# Designing a nanobody against a DUF493 family protein

A phenylalanine sits on a β-strand of our target, a DUF493 family protein from a Myxococcales bacterium. The site around its aromatic ring includes hydrophobic and charged strand residues and a proline-rich N-terminal loop.

Target sequence: MTSTPTPPHPRTAPSRDALLAVHDFPGEFIIKVFGPGPEQSDFNTRAAALAREVIRDEARITTRERVTPSGAKVCVTLEMHVLTVEEVEQVYARLYTLRDLLMIL

Starting nanobody: QVQLVESGGGLVQAGGSLRLSCAASGSISSLNNFGWYRQAPGKQRELVAAIGSLGGLEYADSVKGRFTISRDNAKNTVYLQMNSLKPGDTAVYYCNLIQYRDGDLYDYWGQGTQVTVSS

Modelled complex:
């Protein structure tokens, strides 16, 4: 092999076909993002900021947080009015850059 | 309530292969991620590979192209196929499960399995 091998792909978002099968565009889209709680990290702030880099219109995104029942983790809920499937794909791509991400639902 | 049991570790010569398995038992939710981590003496535990029930895959740069993570949902078992092993892969390998249940994430670890790669 004379070239540097392409590494295996990192985390993936739902496929475009899956998104289009279940959701309407434009439309409402909700993502829940889990990471370390606010006493241990600024994960909540970083997750919200990444989503707002894609959904730049403040009227189209609301972010909410809750500390999970154990107190150790935060769930950041991204309630978005998305115009295109591409916006959703871009939000997932940005969220998957979070190194301390625990889970997206 | 969840138990993870790793197997498949051992001693292997550089360039060889091993396949690790981790069987999960107990109350397993449908929303979960399995991971393989490793820890060499004197080093921090590091992610090797992860696979999610929602279709996510992740590999550490140092193992890309050599290791493959997979899962068998019917058996609640995750696998790590390790090819082209190098002495630097020597470590205790730990299975991890993170699952969503009752509004929270629950984190489970196996006891670990030793992988030793001789030159």
């Amino acid at each position: 092999m004379t070239s540097t091998p392409t590494p295996p792909h990192p985390r993936t978002a739902p496929s475009r076909d899956a998104l289009l099968a279940v959701h309407d565009f434009p439309g409402e889209f909700i993502i829940k993002v889990f990471g370390p709680g606010p006493e241990q990290s600024d994960f909540n702030t970083r997750a919200a900021a990444l989503a707002r880099e894609v959904i730049r219109d403040e009227a189209r995104i609301t972010t909410r947080e809750r500390v999970t029942p154990s107190g150790a983790k935060v769930c950041v809920t991204l309630e978005m009015h998305v115009l295109t499937v591409e916006e959703v794909e871009q939000v997932y791509a940005r969220l998957y850059t979070l190194r301390d991400l625990l889970m997206i639902l | 309530q969840v138990q993870l049991v790793e197997s498949g570790g051992g001693l292997v010569q550089a360039g060889g292969s091993l396949r690790l398995s981790c069987a999960a038992s107990g109350s397993i939710s449908s929303l979960n991620n399995f991971g393989w981590y490793r820890q060499a003496p004197g080093k921090q535990r590091e992610l090797v590979a992860a696979i999610g029930s929602l279709g996510g895959l992740e590999y550490a740069d140092s193992v890309k192209g050599r290791f493959t993570i997979s899962r068998d949902n019917a058996k609640n078992t995750v696998y790590l196929q390790m090819n082209s092993l190098k002495p630097g892969d020597t470590a205790v390998y730990y299975c991890n499960l993170i699952q969503y249940r009752d509004g929270d994430l629950y984190d489970y670890w196996g006891q670990g399995t030793q992988v030793t790669v001789s030159s």

All structures and outcomes here are computed rather than measured, with each effect drawn from a comparison of predicted interfaces. Each mutant is made from, and compared with, the best design so far, called the working design. Numbering is sequential along each chain, and both chains have a Leu105.

## L31K and L105Y

The binder's Leu31, in CDR1, rests on target Leu105. Its own Leu105, in CDR3, contacts target Phe34, Lys73, Leu102 and Met103. Would switching to L31K with L105Y improve our design?

Prediction: No, it is a major setback. No reliable pose emerges. Tyrosine may be too bulky here, but the two effects cannot be separated.

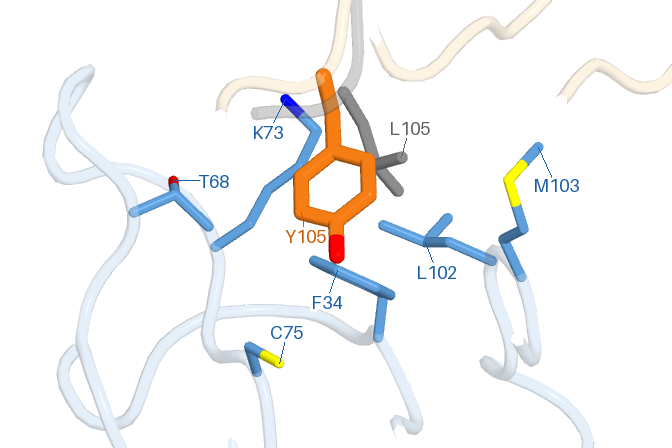
L105Y overlaid on the earlier pose near target Phe34 and Met103, with the old side chain gray, the new one orange and target residues blue. Each close-up shows one of several predicted models, with close polar atoms joined by dashes; the text counts only contacts that most of the models share.

## D104Y

Asp104 in CDR3 hydrogen-bonds to target Thr68 and Ser70 and lies against Pro69. Before we order D104Y, should we expect it to hurt binding?

Prediction: Yes, binding suffers badly. The binder cannot be placed with confidence, probably because a large ring cannot reproduce aspartate's hydrogen bonds to this loop.

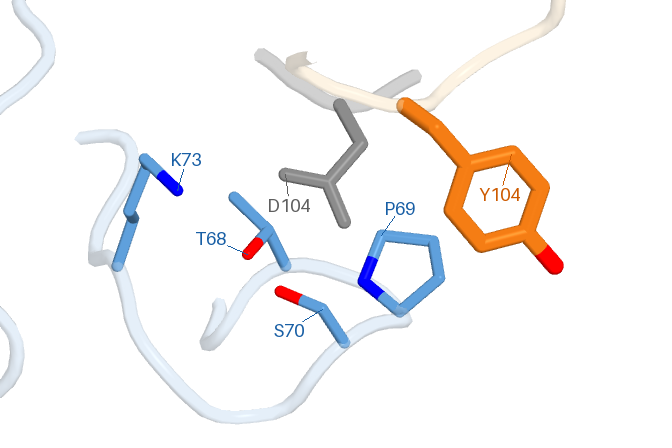
D104Y overlaid on the earlier pose near target Thr68, Pro69 and Ser70.

## G56S and L105I

Gly56 in CDR2 grazes target Arg11 and Thr12, while binder Leu105 covers the patch around Phe34. Is binding lost with G56S and L105I?

Prediction: No, it is roughly preserved, and the working design stays. Ser56 meets target Pro10 and Thr12, while Ile105 keeps the hydrophobic contacts but loses target Lys73. The mutations may be harmless or may offset each other.

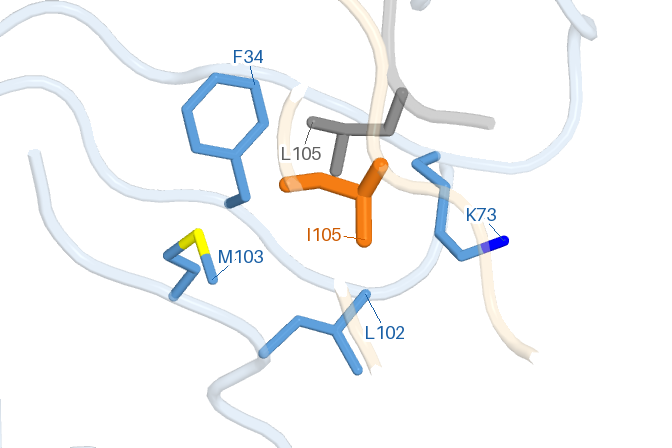
L105I with target Phe34, Lys73, Leu102 and Met103.

## L31R and L57T

Binder Leu31 touches target Leu105, and Leu57 in CDR2 shares a backbone hydrogen bond with target Arg11. Would a mutant with L31R and L57T bind less well than the working design?

Prediction: No, it would bind better, and it becomes the working design. Arg31 still touches target Leu105, Thr57 loses the hydrogen bond, and framework Leu47 now reaches target Pro10. That added packing may help, though neither mutation can be credited alone.

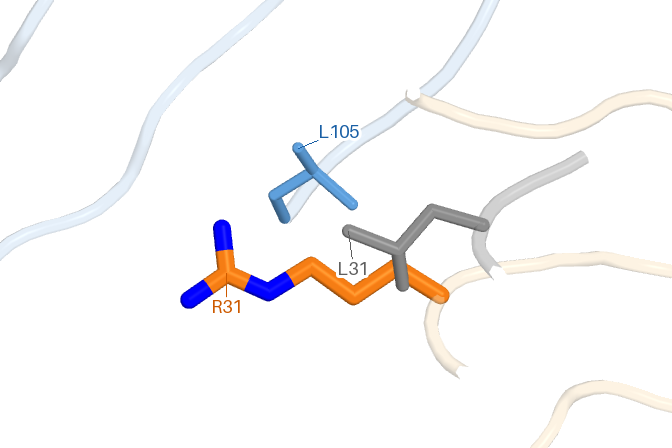
L31R beside target Leu105.

## N33F

Asn33 in CDR1 lightly brushes target His9, Thr12 and Met103. Would adopting N33F improve the design?

Prediction: No, it is a severe setback. The complex has no dependable pose, suggesting that a position with little contact may still lack room for a ring.

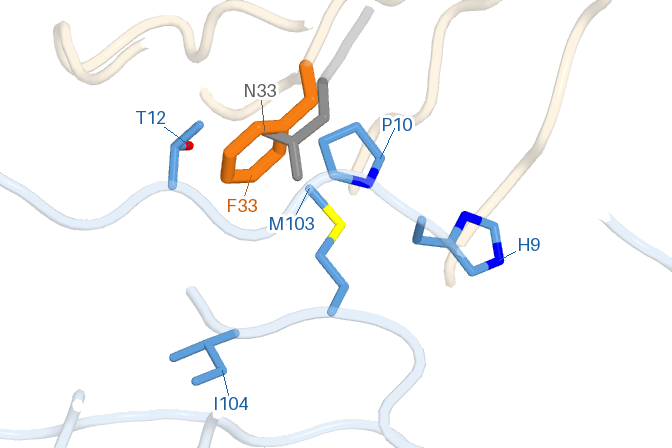
N33F with target His9, Thr12 and Met103.

## G52P and Y100R

Gly52 in CDR2 skims target Thr12. Tyr100 in CDR3 lies against target Phe34 and Leu105 and hydrogen-bonds to Arg66. Before G52P with Y100R goes on the order sheet, does the pair hurt binding?

Prediction: Yes, binding suffers greatly. No clear pose is found. Proline could distort CDR2, or arginine could be repelled by target Lys32 and Arg66.

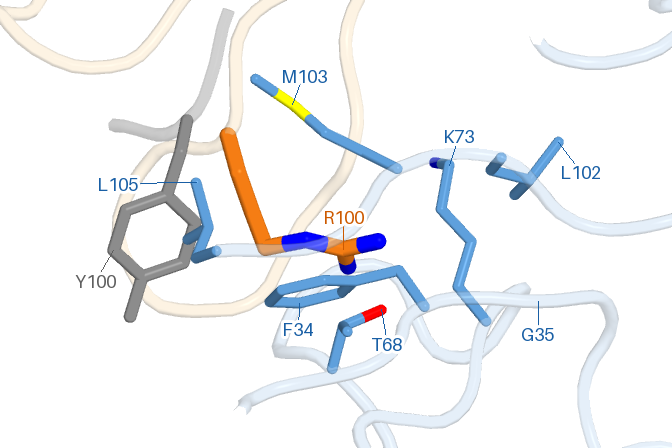
Y100R overlaid on the earlier pose near target Phe34 and Leu105.

## N33L

Binder Asn33 makes only glancing contact with target His9, Thr12 and Met103. Is binding lost with N33L, which brings a nonpolar side chain of similar shape?

Prediction: Yes, binding declines sharply. Placement becomes uncertain, perhaps because leucine is somewhat larger and lacks the polar amide.

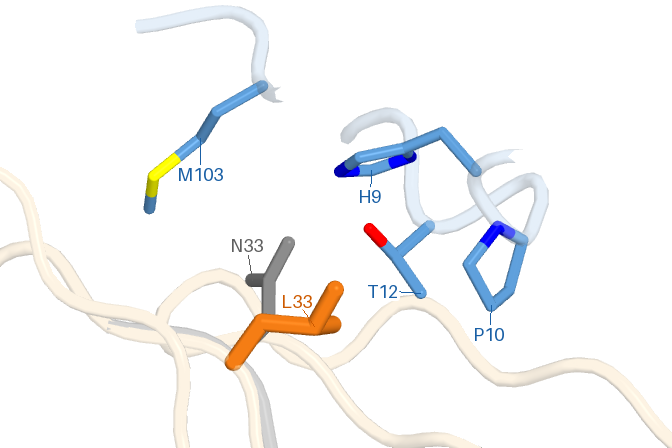
N33L overlaid on the earlier pose near target His9, Thr12 and Met103.

## L105D

Binder Leu105 nestles among target Phe34, Lys73, Leu102 and Met103. Would the L105D mutant bind less well than the working design?

Prediction: Yes, far less well. No trustworthy pose remains. Burying a carboxylate in this greasy patch probably costs more than target Lys73 could repay.

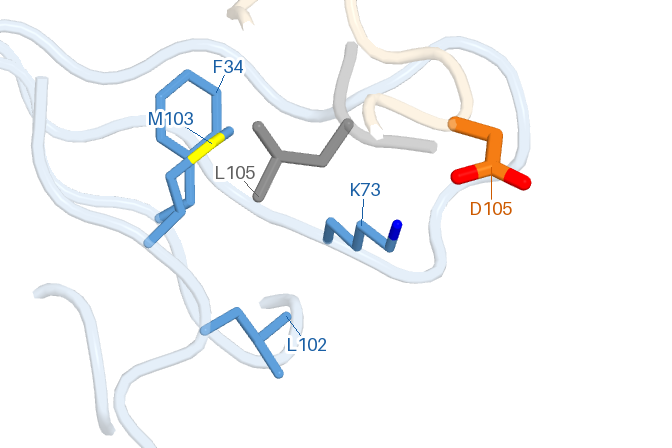
L105D with target Phe34, Lys73, Leu102 and Met103.

## E58M

Glu58 in CDR2 lies along target Pro10 and Arg11. Would trading the working design for the E58M mutant be an improvement?

Prediction: No, it is a large step back. Met58 touches the same residues, but the pose shifts and binder Leu105 loses target Lys73. A negative charge near Arg11, its salt-bridge partner in the starting design, may help orient the binder.

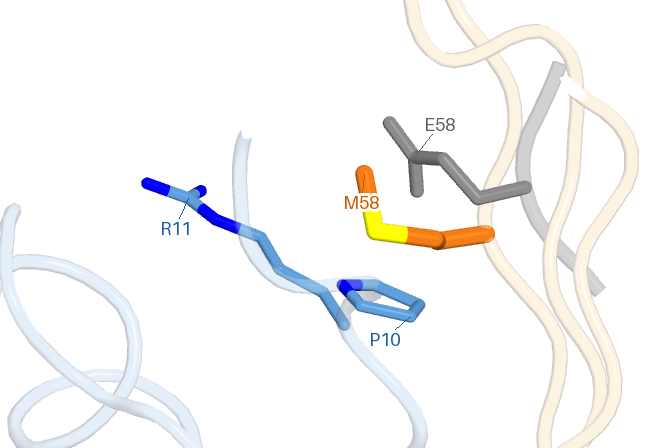
E58M beside target Pro10 and Arg11.

## L105P

Binder Leu105 reaches into the target patch formed by Phe34, Leu102 and Met103. If we order L105P, will it hurt binding?

Prediction: Yes, binding suffers heavily. The pose is unresolved. Proline probably falls short of the patch and may also bend CDR3.

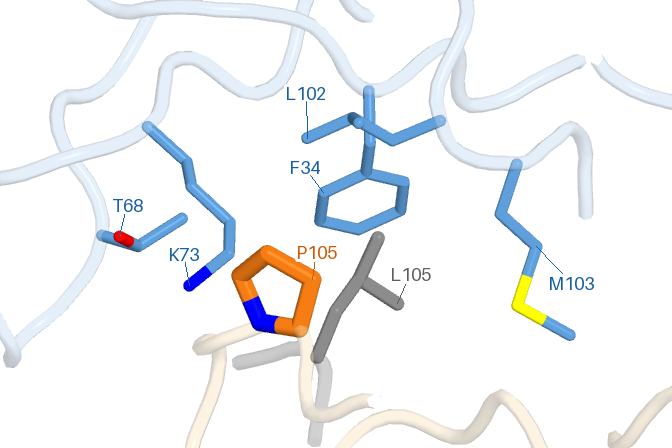
L105P overlaid on the earlier pose near target Phe34, Leu102 and Met103.

## G52M and L105M

Binder Gly52 just reaches target Thr12, and binder Leu105 sits against target Phe34 and Met103. Is binding lost with G52M and L105M?

Prediction: Yes, it falls steeply. No convincing pose appears. Methionine is a modest change from leucine, so crowding at position 52 is plausible, but this pair cannot establish it.

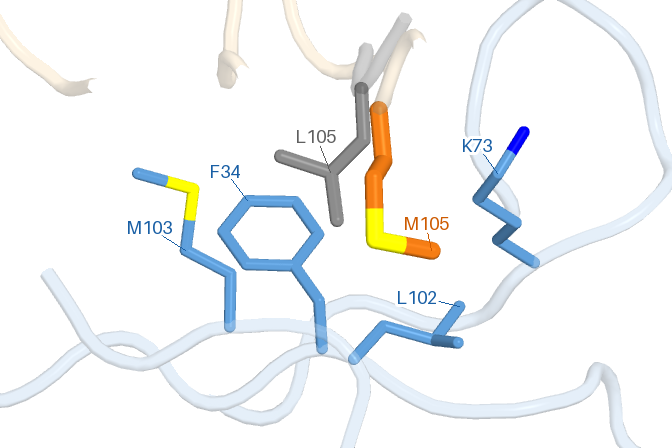
L105M overlaid on the earlier pose near target Phe34 and Met103.

## N33A

Binder Asn33 borders target His9, Thr12 and Met103. Would the smaller N33A mutant bind less well than the working design?

Prediction: Yes, less well. Ala33 keeps only a faint contact with target Met103, and binder Leu47 leaves target Pro10. The amide may help seat the target's N-terminal loop.

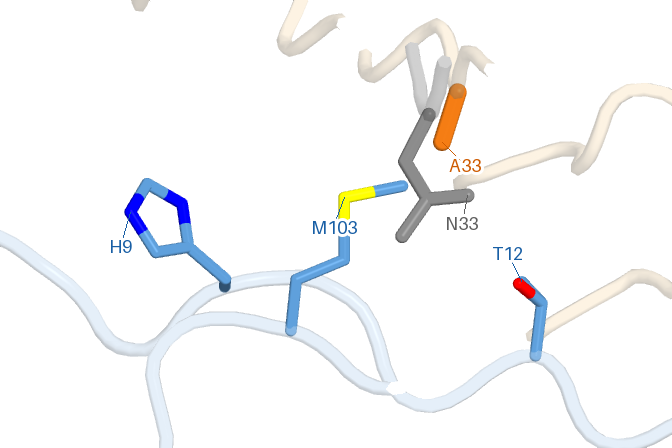
N33A with target His9, Thr12 and Met103.

## G52Y

Binder Gly52 has only marginal contact with target Thr12. Would moving to G52Y improve our design?

Prediction: No, it is a major setback. The binder has no well-defined placement. Having no side chain here may be what lets the target loop approach CDR2.

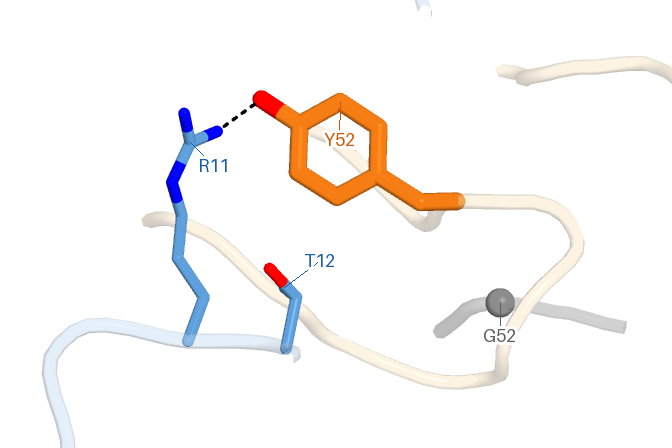
G52Y beside target Arg11 and Thr12.

## Y100L and D104S

Binder Tyr100 contacts target Phe34, Arg66 and Leu105. Binder Asp104 hydrogen-bonds to target Thr68 and Ser70 and forms a salt bridge with Lys73. Before ordering Y100L with D104S, should we expect harm to binding?

Prediction: Yes, binding suffers severely. No reliable pose results. Removing both the hydroxyl and the charge may unmoor CDR3, though each mutation's share is unknown.

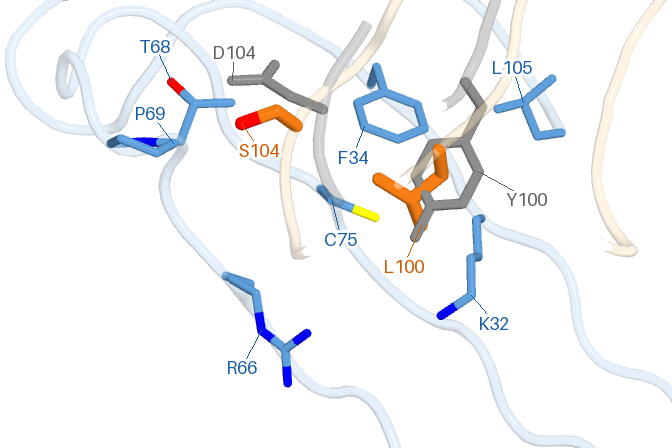
Y100L and D104S with target Phe34, Arg66, Thr68 and Pro69.

## Y100E

Binder Tyr100 sets its ring against target Phe34 and Leu105 and hydrogen-bonds to Arg66. Is binding lost with Y100E?

Prediction: No, binding is gained, and Y100E joins the working design. Glu100 still touches target Phe34 and forms a salt bridge with Lys32. The pose shifts: binder Arg31 gains contacts with target Ile30 and Lys32, while binder Gly103 and Asp104 lose their hydrogen bonds to target Arg66 and Thr68, respectively. The charge pairing and closer CDR1 fit apparently outweigh those losses.

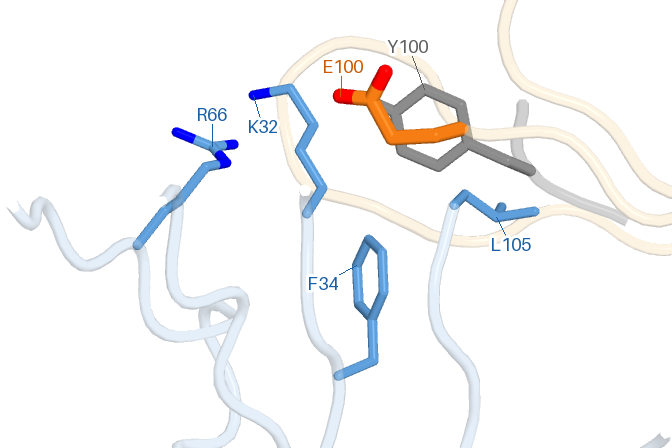
Y100E with target Lys32, Phe34, Arg66 and Leu105.

## R31G and G52T

Binder Arg31 now hydrogen-bonds to the backbone of target Ile30 and Leu105, while binder Gly52 still skims Thr12. Would a mutant with R31G and G52T bind less well than the working design?

Prediction: Yes, much less well. Its pose is uncertain. Losing arginine's contacts, crowding position 52, or both could be responsible.

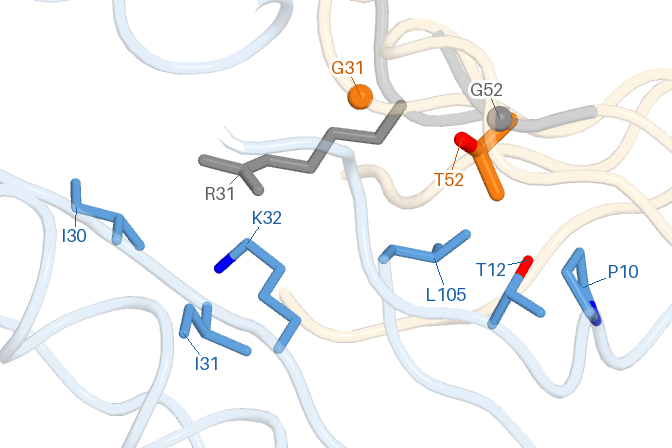
R31G and G52T with target Thr12, Ile30, Lys32 and Leu105.

## G103D

Gly103 in CDR3 lies at the fringe of target Phe34, Arg66 and Cys75. Would swapping in G103D improve the design?

Prediction: Yes, it is an improvement, and G103D is carried forward. Asp103 forms salt bridges with target Lys32 and Arg66 and rests against Cys75. Binder Asp102 and Asp104 give up their bonds to Arg66, so the new carboxylate seems better placed to serve this basic patch.

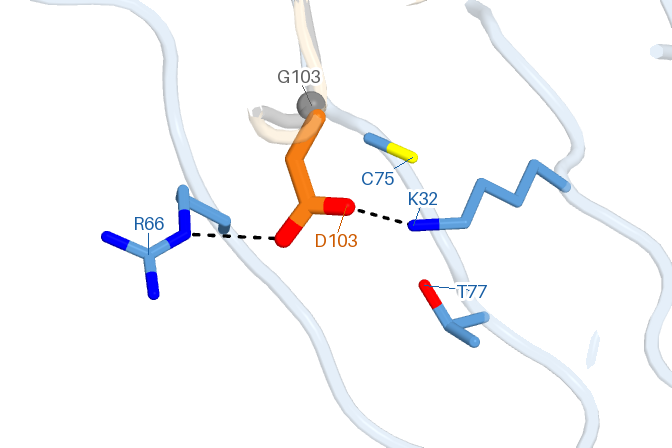
G103D with target Lys32, Arg66, Cys75 and Thr77.

## G56A

Binder Gly56 grazes the target loop from Thr12 to Ser15. Before we add G56A to the order, does it hurt binding?

Prediction: Yes, binding suffers. Ala56 presses against target Thr12, Ala13 and Pro14, and binder Asp102 regains its backbone hydrogen bond to target Arg66. These added contacts do not explain the decline.

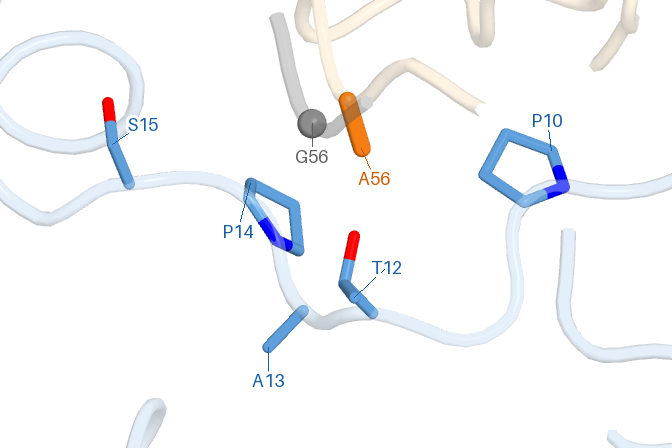
G56A beside target Thr12, Ala13, Pro14 and Ser15.

## N33V and G56A

Binder Asn33 now rests on target Thr12, and binder Gly56 skirts the same loop. Is binding lost with N33V and G56A?

Prediction: Yes, it declines greatly. The binder takes a different pose, with Val33 on target Phe34, Met103 and Leu105, and Ala56 near target Met103 and Ile104. Valine may favor that hydrophobic patch, but its effect is not isolated.

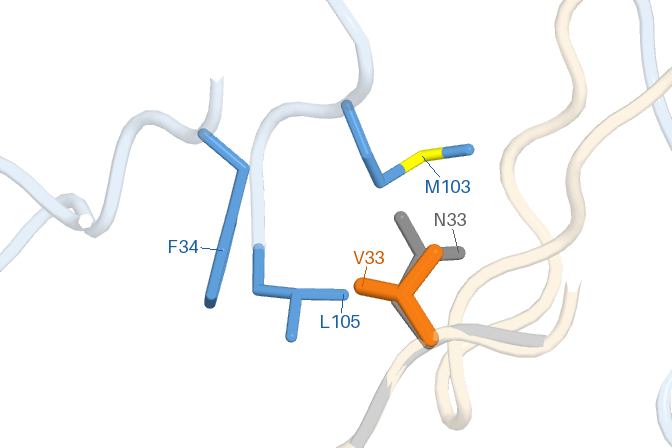
N33V near target Phe34, Met103 and Leu105, with the old binder overlaid on the new pose.

## The final design

The best design carries L31R, L57T, Y100E and G103D. It is predicted to bind far better than the starting nanobody, through a confidently modelled interface.

Final sequence: QVQLVESGGGLVQAGGSLRLSCAASGSISSRNNFGWYRQAPGKQRELVAAIGSLGGTEYADSVKGRFTISRDNAKNTVYLQMNSLKPGDTAVYYCNLIQERDDDLYDYWGQGTQVTVSS

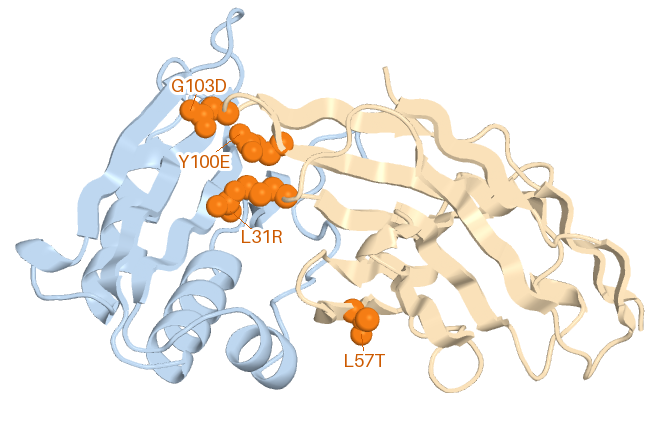
The final complex, with the target pale blue, the binder pale orange and the side chains that differ from the start as orange spheres.

## What this target wants from a binder

The predictions favor acidic side chains at binder positions 100 and 103, facing target Lys32 and Arg66. Beside them, binder position 105 suits a leucine against target Phe34 and Met103. Isoleucine appears tolerable there, while aspartate and proline are best avoided.

Around this core, the models favor binder Glu58 against target Pro10 and Arg11. They also favor binder Arg31, which reaches the backbone of target Ile30 and Leu105, although its benefit is seen only together with Thr57.

Near the target's N-terminal loop, the predictions favor keeping the binder's polar Asn33 and its glycines at 52 and 56, though serine at 56 may be acceptable. They argue against nonpolar replacements at 33 and 58, and against a bulky ring in place of Gly52 or Asp104.